# Editing an antibody Fv against a Medicago LisH-family protein

The target was a putative transcription factor interactor and regulator of the LisH family from Medicago truncatula, possibly a single domain of it.

Target sequence: MANNNSKEHVIFSVLQYLDDAGLKETVHTIERESGLYFDKEYFEDMILKGMWDEAEKYLSGFTKVEDNSHSTKIFFELRKQKYLEALVSNDRAKASNILMTDLIIFRSKSEALFKDLTHLLTIDNIRDHSLLSTYQDANSGRKNVMDEIKKVIKKNPKLDGKLNFPAIESQRLRRLLSERFHTYFLNLS

Starting antibody Fv: VH: EVQLQQSGAELVKPGASVKLSCKASGYTFTFDYIHWVKQRPGRGLEWIGRINSEGINIKYNLKFKSKATLTVDKPSSTAYMQLSSLTSEDSAVYYCARINYDSFNPIQYWGQGTTLTVSS VL: QAVVTQESALTTSPGETVTLTCRSSTGAIKGGHLLNWVQEKPRHLFTGLIGGTDDRFPGVPARFSGSLIGNKAALTITGAQTEDEAIYFCALLYKDDWVFGGGTKLTVL

Binder residues carry the prefix H: or L: for the heavy or light chain, and target residues have no prefix. Numbering is sequential along each chain. Every structure and reported effect came from computation, with nothing measured.

The site was largely helical. It offered a hydrophobic surface around Phe76, Phe106 and Leu113, charged residues including Glu77, Lys109, Glu111 and Asp116, and a loop bearing His129, Ser130 and Leu131.

In the starting design, H:Phe104 lay against Thr72, Phe76, Phe106 and Lys109. H:Tyr33, H:Asn52 and H:Asn57 hydrogen-bonded to Asp116, while H:Phe31, H:Ser53 and H:Glu54 engaged the loop. Each trial was compared with the baseline, meaning the best design up to that point.

## Trial 1: L:L34P and L:L93W

The pair L:L34P and L:L93W came out behind in the prediction and was dropped. The original leucines, in CDR-L1 and CDR-L3, had only grazed Lys109, and the variant could not be placed reliably on the target. Such faint contacts explained little, although proline may have distorted its loop or tryptophan crowded its neighbours.

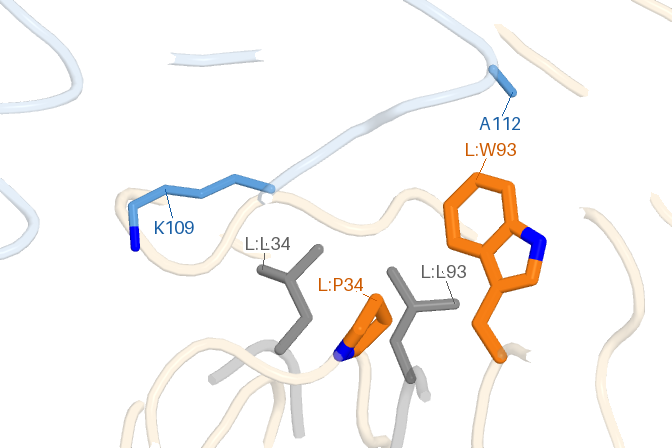
L:L34P and L:L93W near Lys109 and Ala112, with old side chains in gray, new ones in orange and target residues in blue. Only one of the repeated predictions is pictured each time, with dashes for its possible hydrogen bonds; the discussion ignores those that don't recur across predictions.

## Trial 2: H:F104Y and L:D96L

Combining H:F104Y with L:D96L was expected to hurt, so the baseline stood. H:Phe104 in CDR-H3 had nestled against Phe76 and Phe106, and L:Asp96 in CDR-L3 had sat near the like-charged Glu111. No dependable arrangement emerged for the variant. Burying a tyrosine hydroxyl may have been costly, or the aspartate may have been useful despite its charge.

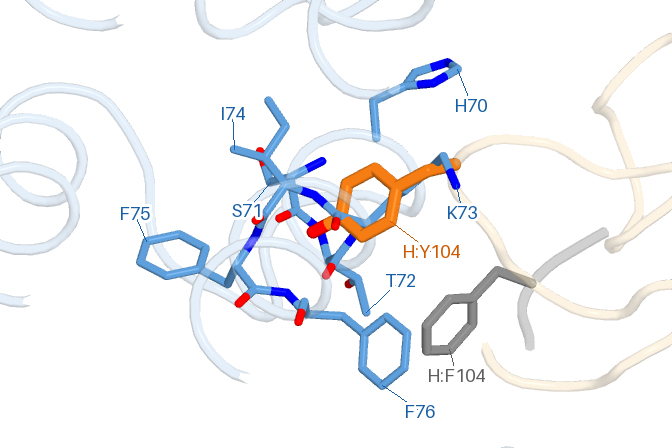
H:F104Y laid onto the earlier pose, near Thr72, Lys73 and Phe76.

## Trial 3: H:Y33K and L:L93W

With H:Y33K and L:L93W, the design fell behind in the prediction, and neither edit was kept. H:Tyr33 in CDR-H1 had rested against Ala112 and Asp116, hydrogen-bonding to the former's backbone and to the latter. The new contacts were too uncertain to read. Lysine could in principle pair with Asp116, but probably could not replace a rigid ring and its hydroxyl. The tryptophan also remained a suspect.

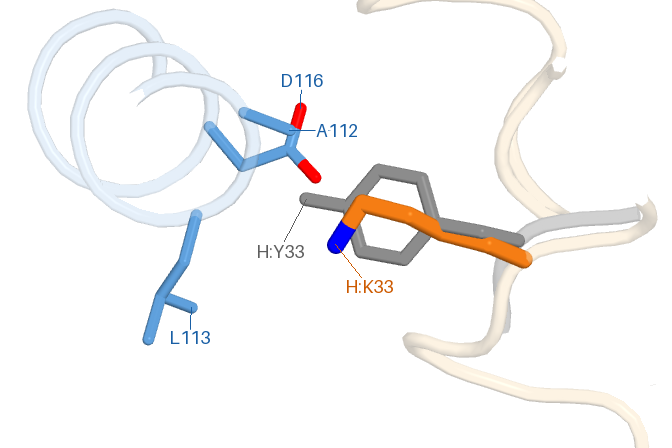
H:Y33K superimposed on the earlier pose, with Ala112, Leu113 and Asp116.

## Trial 4: H:Y33R and L:L34Y

The prediction put H:Y33R with L:L34Y behind the baseline, which stayed unchanged. The edits replaced the tyrosine bonded to Ala112 and Asp116 and a leucine that skimmed Lys109, leaving no trustworthy model of the complex. A positive charge again seemed a poor substitute for H:Tyr33, though that edit was not tested alone.

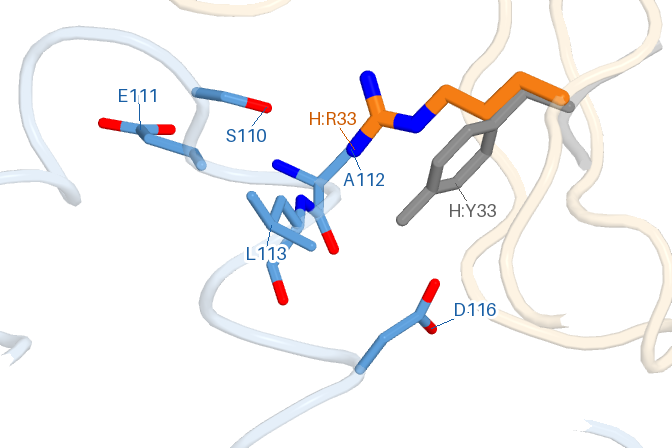
H:Y33R laid onto the earlier pose, beside Glu111, Ala112, Leu113 and Asp116.

## Trial 5: H:Y33F, H:S53N, H:F104H and L:G32R

Together, H:Y33F, H:S53N, H:F104H and L:G32R were expected to hurt and were discarded. They removed the hydroxyl of H:Tyr33, altered a CDR-H2 hydrogen-bond partner of Ser130, and made the ring facing Phe76 more polar. They also put a positive charge in CDR-L1 near Lys109. Any of these could have contributed, and the variant's placement was too doubtful to separate them.

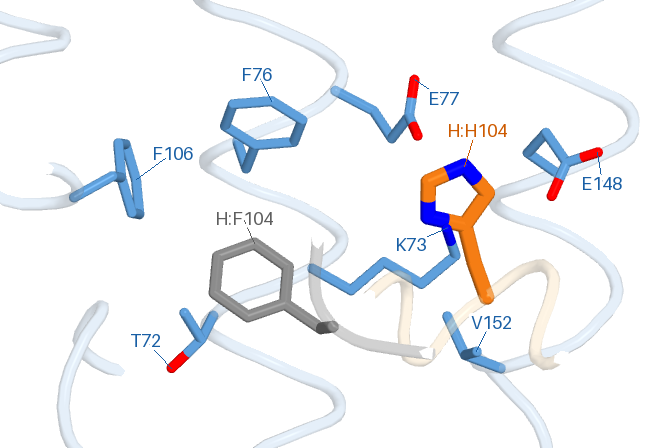
H:F104H overlaid on the earlier pose, among Thr72, Lys73, Phe76 and Phe106.

## Trial 6: H:D102G

The single edit H:D102G came out ahead in the prediction and became the baseline. The CDR-H3 aspartate had held its negative charge close to Glu77. Glycine made only light contact with Phe76 and Glu77, while H:Phe31 gained contact with Lys80. Relief of repulsion was the likeliest explanation, perhaps aided by a more flexible loop.

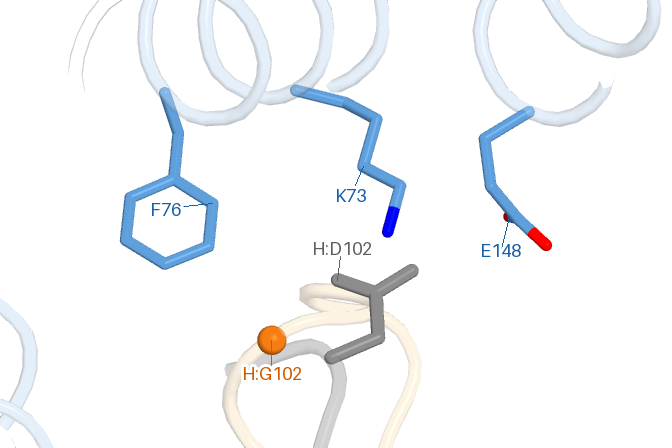
H:D102G with Lys73, Phe76 and Glu148.

## Trial 7: H:E54D and L:G31P

H:E54D and L:G31P were jointly expected to help, and both were carried forward. In CDR-H2, the shorter aspartate kept the hydrogen bonds to Ser130 and its backbone but no longer leaned on His129. In CDR-L1, proline brushed Glu66 and Lys109, where glycine had made no lasting contact.

Nearby, the H:Thr30 backbone gained a hydrogen bond to Ser130, L:Leu34 settled against Lys109, and H:Phe31 traded Lys80 and Leu117 for His129. A shorter acid and a stiffer loop may have seated the binder better, but their shares were unresolved.

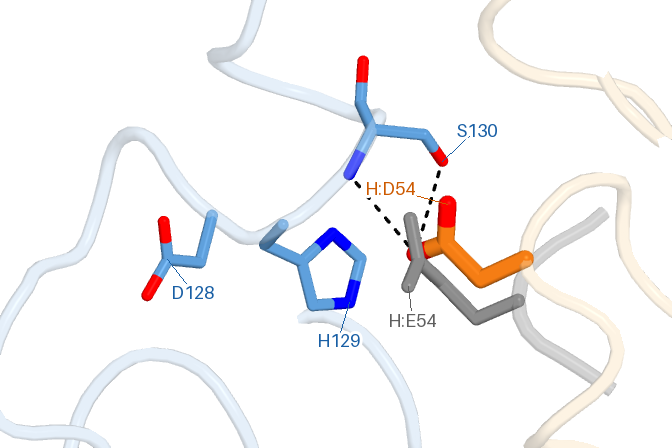
H:E54D beside Asp128, His129 and Ser130.

## Trial 8: H:F31D, H:Y101V and H:G102S

The set H:F31D, H:Y101V and H:G102S landed far behind in the prediction and was rejected. H:Phe31 in CDR-H1 had covered Leu113, Asp116, His129, Ser130 and Leu131, whereas the edited CDR-H3 residues had met the target only lightly. The variant found no convincing position. A carboxylate would plausibly have lost that packing and repelled Asp116, although the other edits may have added to the damage.

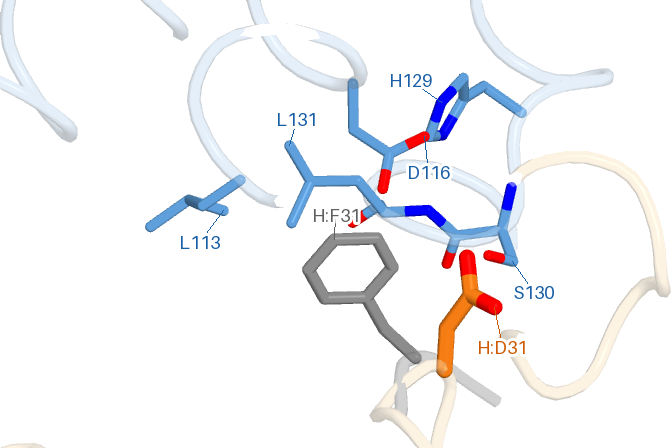
H:F31D laid onto the earlier pose, with Leu113, Asp116, His129, Ser130 and Leu131.

## Trial 9: L:G32N and L:H33D

L:G32N with L:H33D moved the design ahead in the prediction, giving a new baseline. L:Gly32 had hydrogen-bonded to Lys109 through its backbone, and asparagine also bonded to that lysine. Next door, histidine's marginal contact gave way to a salt bridge from L:Asp33 to Lys109. The pair probably gave this positive charge a more complementary setting in CDR-L1.

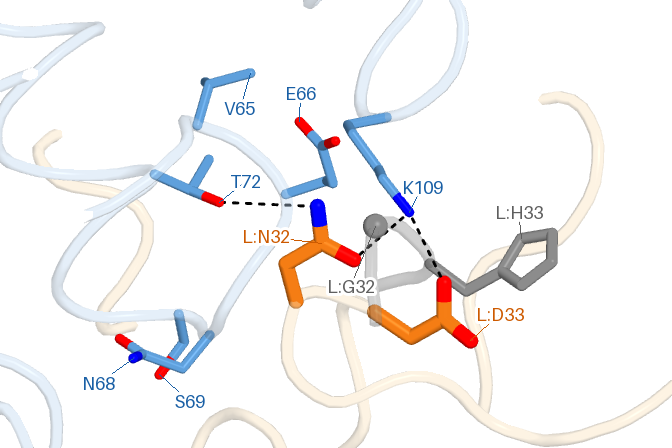
L:G32N and L:H33D near Glu66, Asn68, Thr72 and Lys109.

## Trial 10: H:F29Y and H:Y101F

The exchanges H:F29Y and H:Y101F were expected to hurt and were not adopted. Neither H:Phe29 nor its replacement in CDR-H1 contacted the target consistently, and H:Phe101 lost the tyrosine's glancing contacts with Ser110 and Leu113. H:Phe31 shifted from His129 and Ser130 to Lys80 and Leu117. These contacts gave no clear cause, though they suggested an indirect effect on loop position.

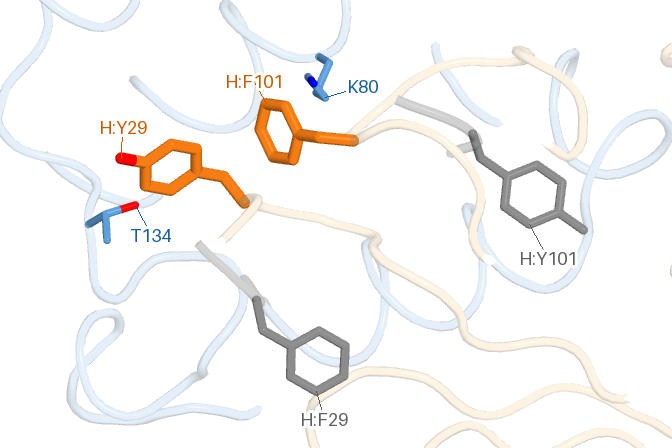
H:Y101F and H:F29Y with Lys80 and Thr134, the old binder laid onto the new pose.

## Trial 11: H:T30P, H:F31L, H:P106G and L:L34Y

The variant carrying H:T30P, H:F31L, H:P106G and L:L34Y came out ahead in the prediction and replaced the baseline. H:Pro30 pressed against Leu131, where threonine had merely skimmed Ser130 and Thr134. H:Leu31 kept Leu113, Asp116 and Leu131, and exchanged His129 and Ser130 for Phe76. L:Tyr34 met Lys109 and Ser110 more fully than leucine had. H:Gly106 in CDR-H3, like the proline before it, had no stable target contact.

Elsewhere, H:Tyr101 settled against Ser110 and Ala112, and the H:Gly102 backbone bonded to Lys73. Ser130 lost its bond to H:Ser53 and its packing with H:Asp54. Better packing overall may have outweighed those losses, with no single edit provably responsible.

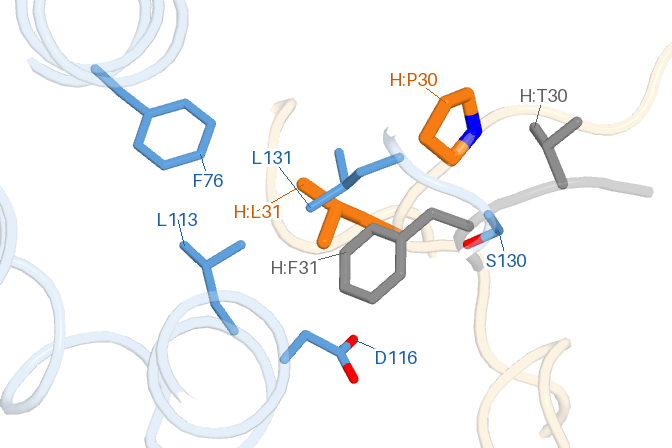
H:F31L and H:T30P with Phe76, Leu113, Asp116 and Leu131, the old binder overlaid on the new pose.

## Trial 12: H:D32Y, H:Y101F and L:L93M

Introducing H:D32Y, H:Y101F and L:L93M was expected to help, and all were retained. H:Tyr101 had lain against Ser110, Ala112 and Leu113, but phenylalanine occupied the hydrophobic patch of Phe76, Leu113, Leu117 and Leu131. H:Tyr32 in CDR-H1 made no persistent target contact and L:Met93 only grazed Lys109, like their predecessors.

H:Phe29 took over contact with Leu131 from H:Pro30, H:Leu31 left Phe76 and Leu113 for Ser130, and framework H:Lys74 bonded to Ser130. Since H:Y101F had belonged to a losing pair in trial 10, its access to the patch probably depended on the surrounding residues.

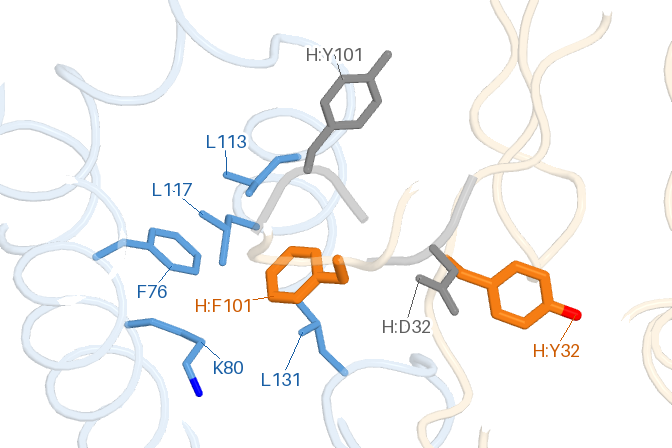
H:Y101F and H:D32Y with Phe76, Leu113, Leu117 and Leu131, the old binder laid onto the new pose.

## Trial 13: H:D54A and H:F101R

H:D54A plus H:F101R fell far behind in the prediction, so the baseline held. Alanine lacked the carboxylate that had bonded to Ser130, and arginine put a charge where phenylalanine had faced Phe76 and the leucines. The complex could not be modelled with confidence, and either change was a plausible cause.

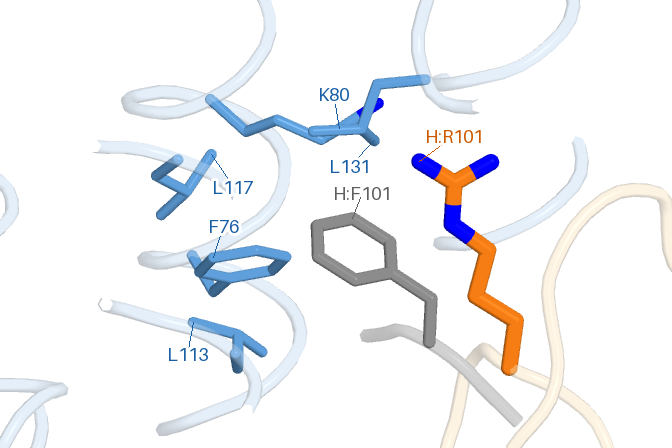
H:F101R superimposed on the earlier pose, among Phe76, Lys80, Leu113, Leu117 and Leu131.

## Trial 14: L:D96R

On its own, L:D96R was expected to hurt greatly and was not kept. Despite their like charges, L:Asp96 had rested against Glu111 and hydrogen-bonded to its backbone. Arginine left the binder without a reliable placement. The backbone bond may have mattered more than the repulsion, or the long cation may have fitted poorly near Lys115.

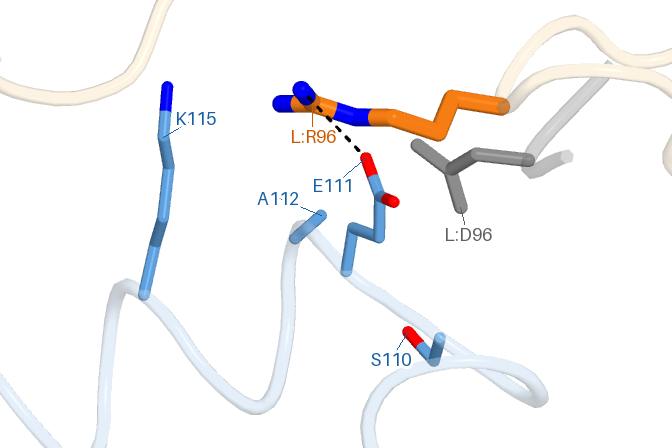
L:D96R near Ser110, Glu111, Ala112 and Lys115.

## The resulting design

The best design came from trial 12 and combined the edits of trials 6, 7, 9, 11 and 12. It came out far ahead of the start in the prediction, with a confidently modelled interface.

Final sequence: VH: EVQLQQSGAELVKPGASVKLSCKASGYTFPLYYIHWVKQRPGRGLEWIGRINSDGINIKYNLKFKSKATLTVDKPSSTAYMQLSSLTSEDSAVYYCARINFGSFNGIQYWGQGTTLTVSS VL: QAVVTQESALTTSPGETVTLTCRSSTGAIKPNDYLNWVQEKPRHLFTGLIGGTDDRFPGVPARFSGSLIGNKAALTITGAQTEDEAIYFCALMYKDDWVFGGGTKLTVL

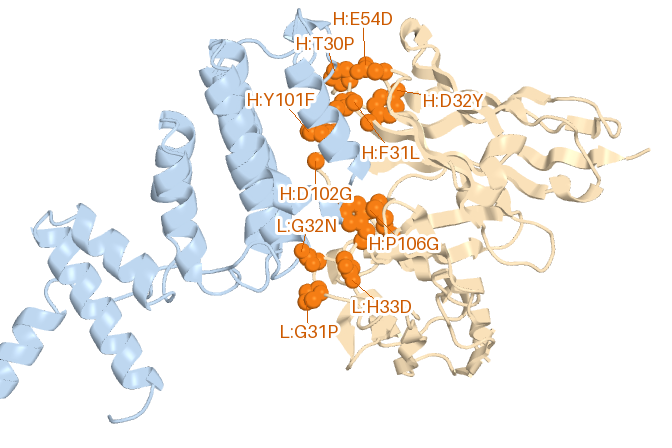
The whole final complex, with the target in pale blue, the binder in pale orange and side chains that differ from the start as orange spheres.

## What this target wanted from a binder

The predictions favored nonpolar rings at the centre, with H:Phe104 against Phe76 and Phe106, and H:Phe101 among Phe76, Leu113, Leu117 and Leu131 when its neighbours allowed. Hydrophobic H:Phe29, H:Pro30 and H:Leu31 covered the Ser130–Leu131 loop.

Around this core, they favored matched polar groups: H:Tyr33, H:Asn52 and H:Asn57 for Asp116, H:Asp54 for Ser130, and L:Asp55 for Lys155. Lys109 was met by an amide, an acid and a ring in L:Asn32, L:Asp33 and L:Tyr34.

The clearest warnings came from single edits. Near Glu77, H:Gly102 was preferred to an acid, yet beside Glu111, L:Asp96 was strongly preferred to arginine, so a like-charge pair had to be judged with its other contacts. Less directly, the combined edits argued against replacing H:Tyr33, making H:Phe104 more polar, or putting charges in place of H:Leu31 and H:Phe101.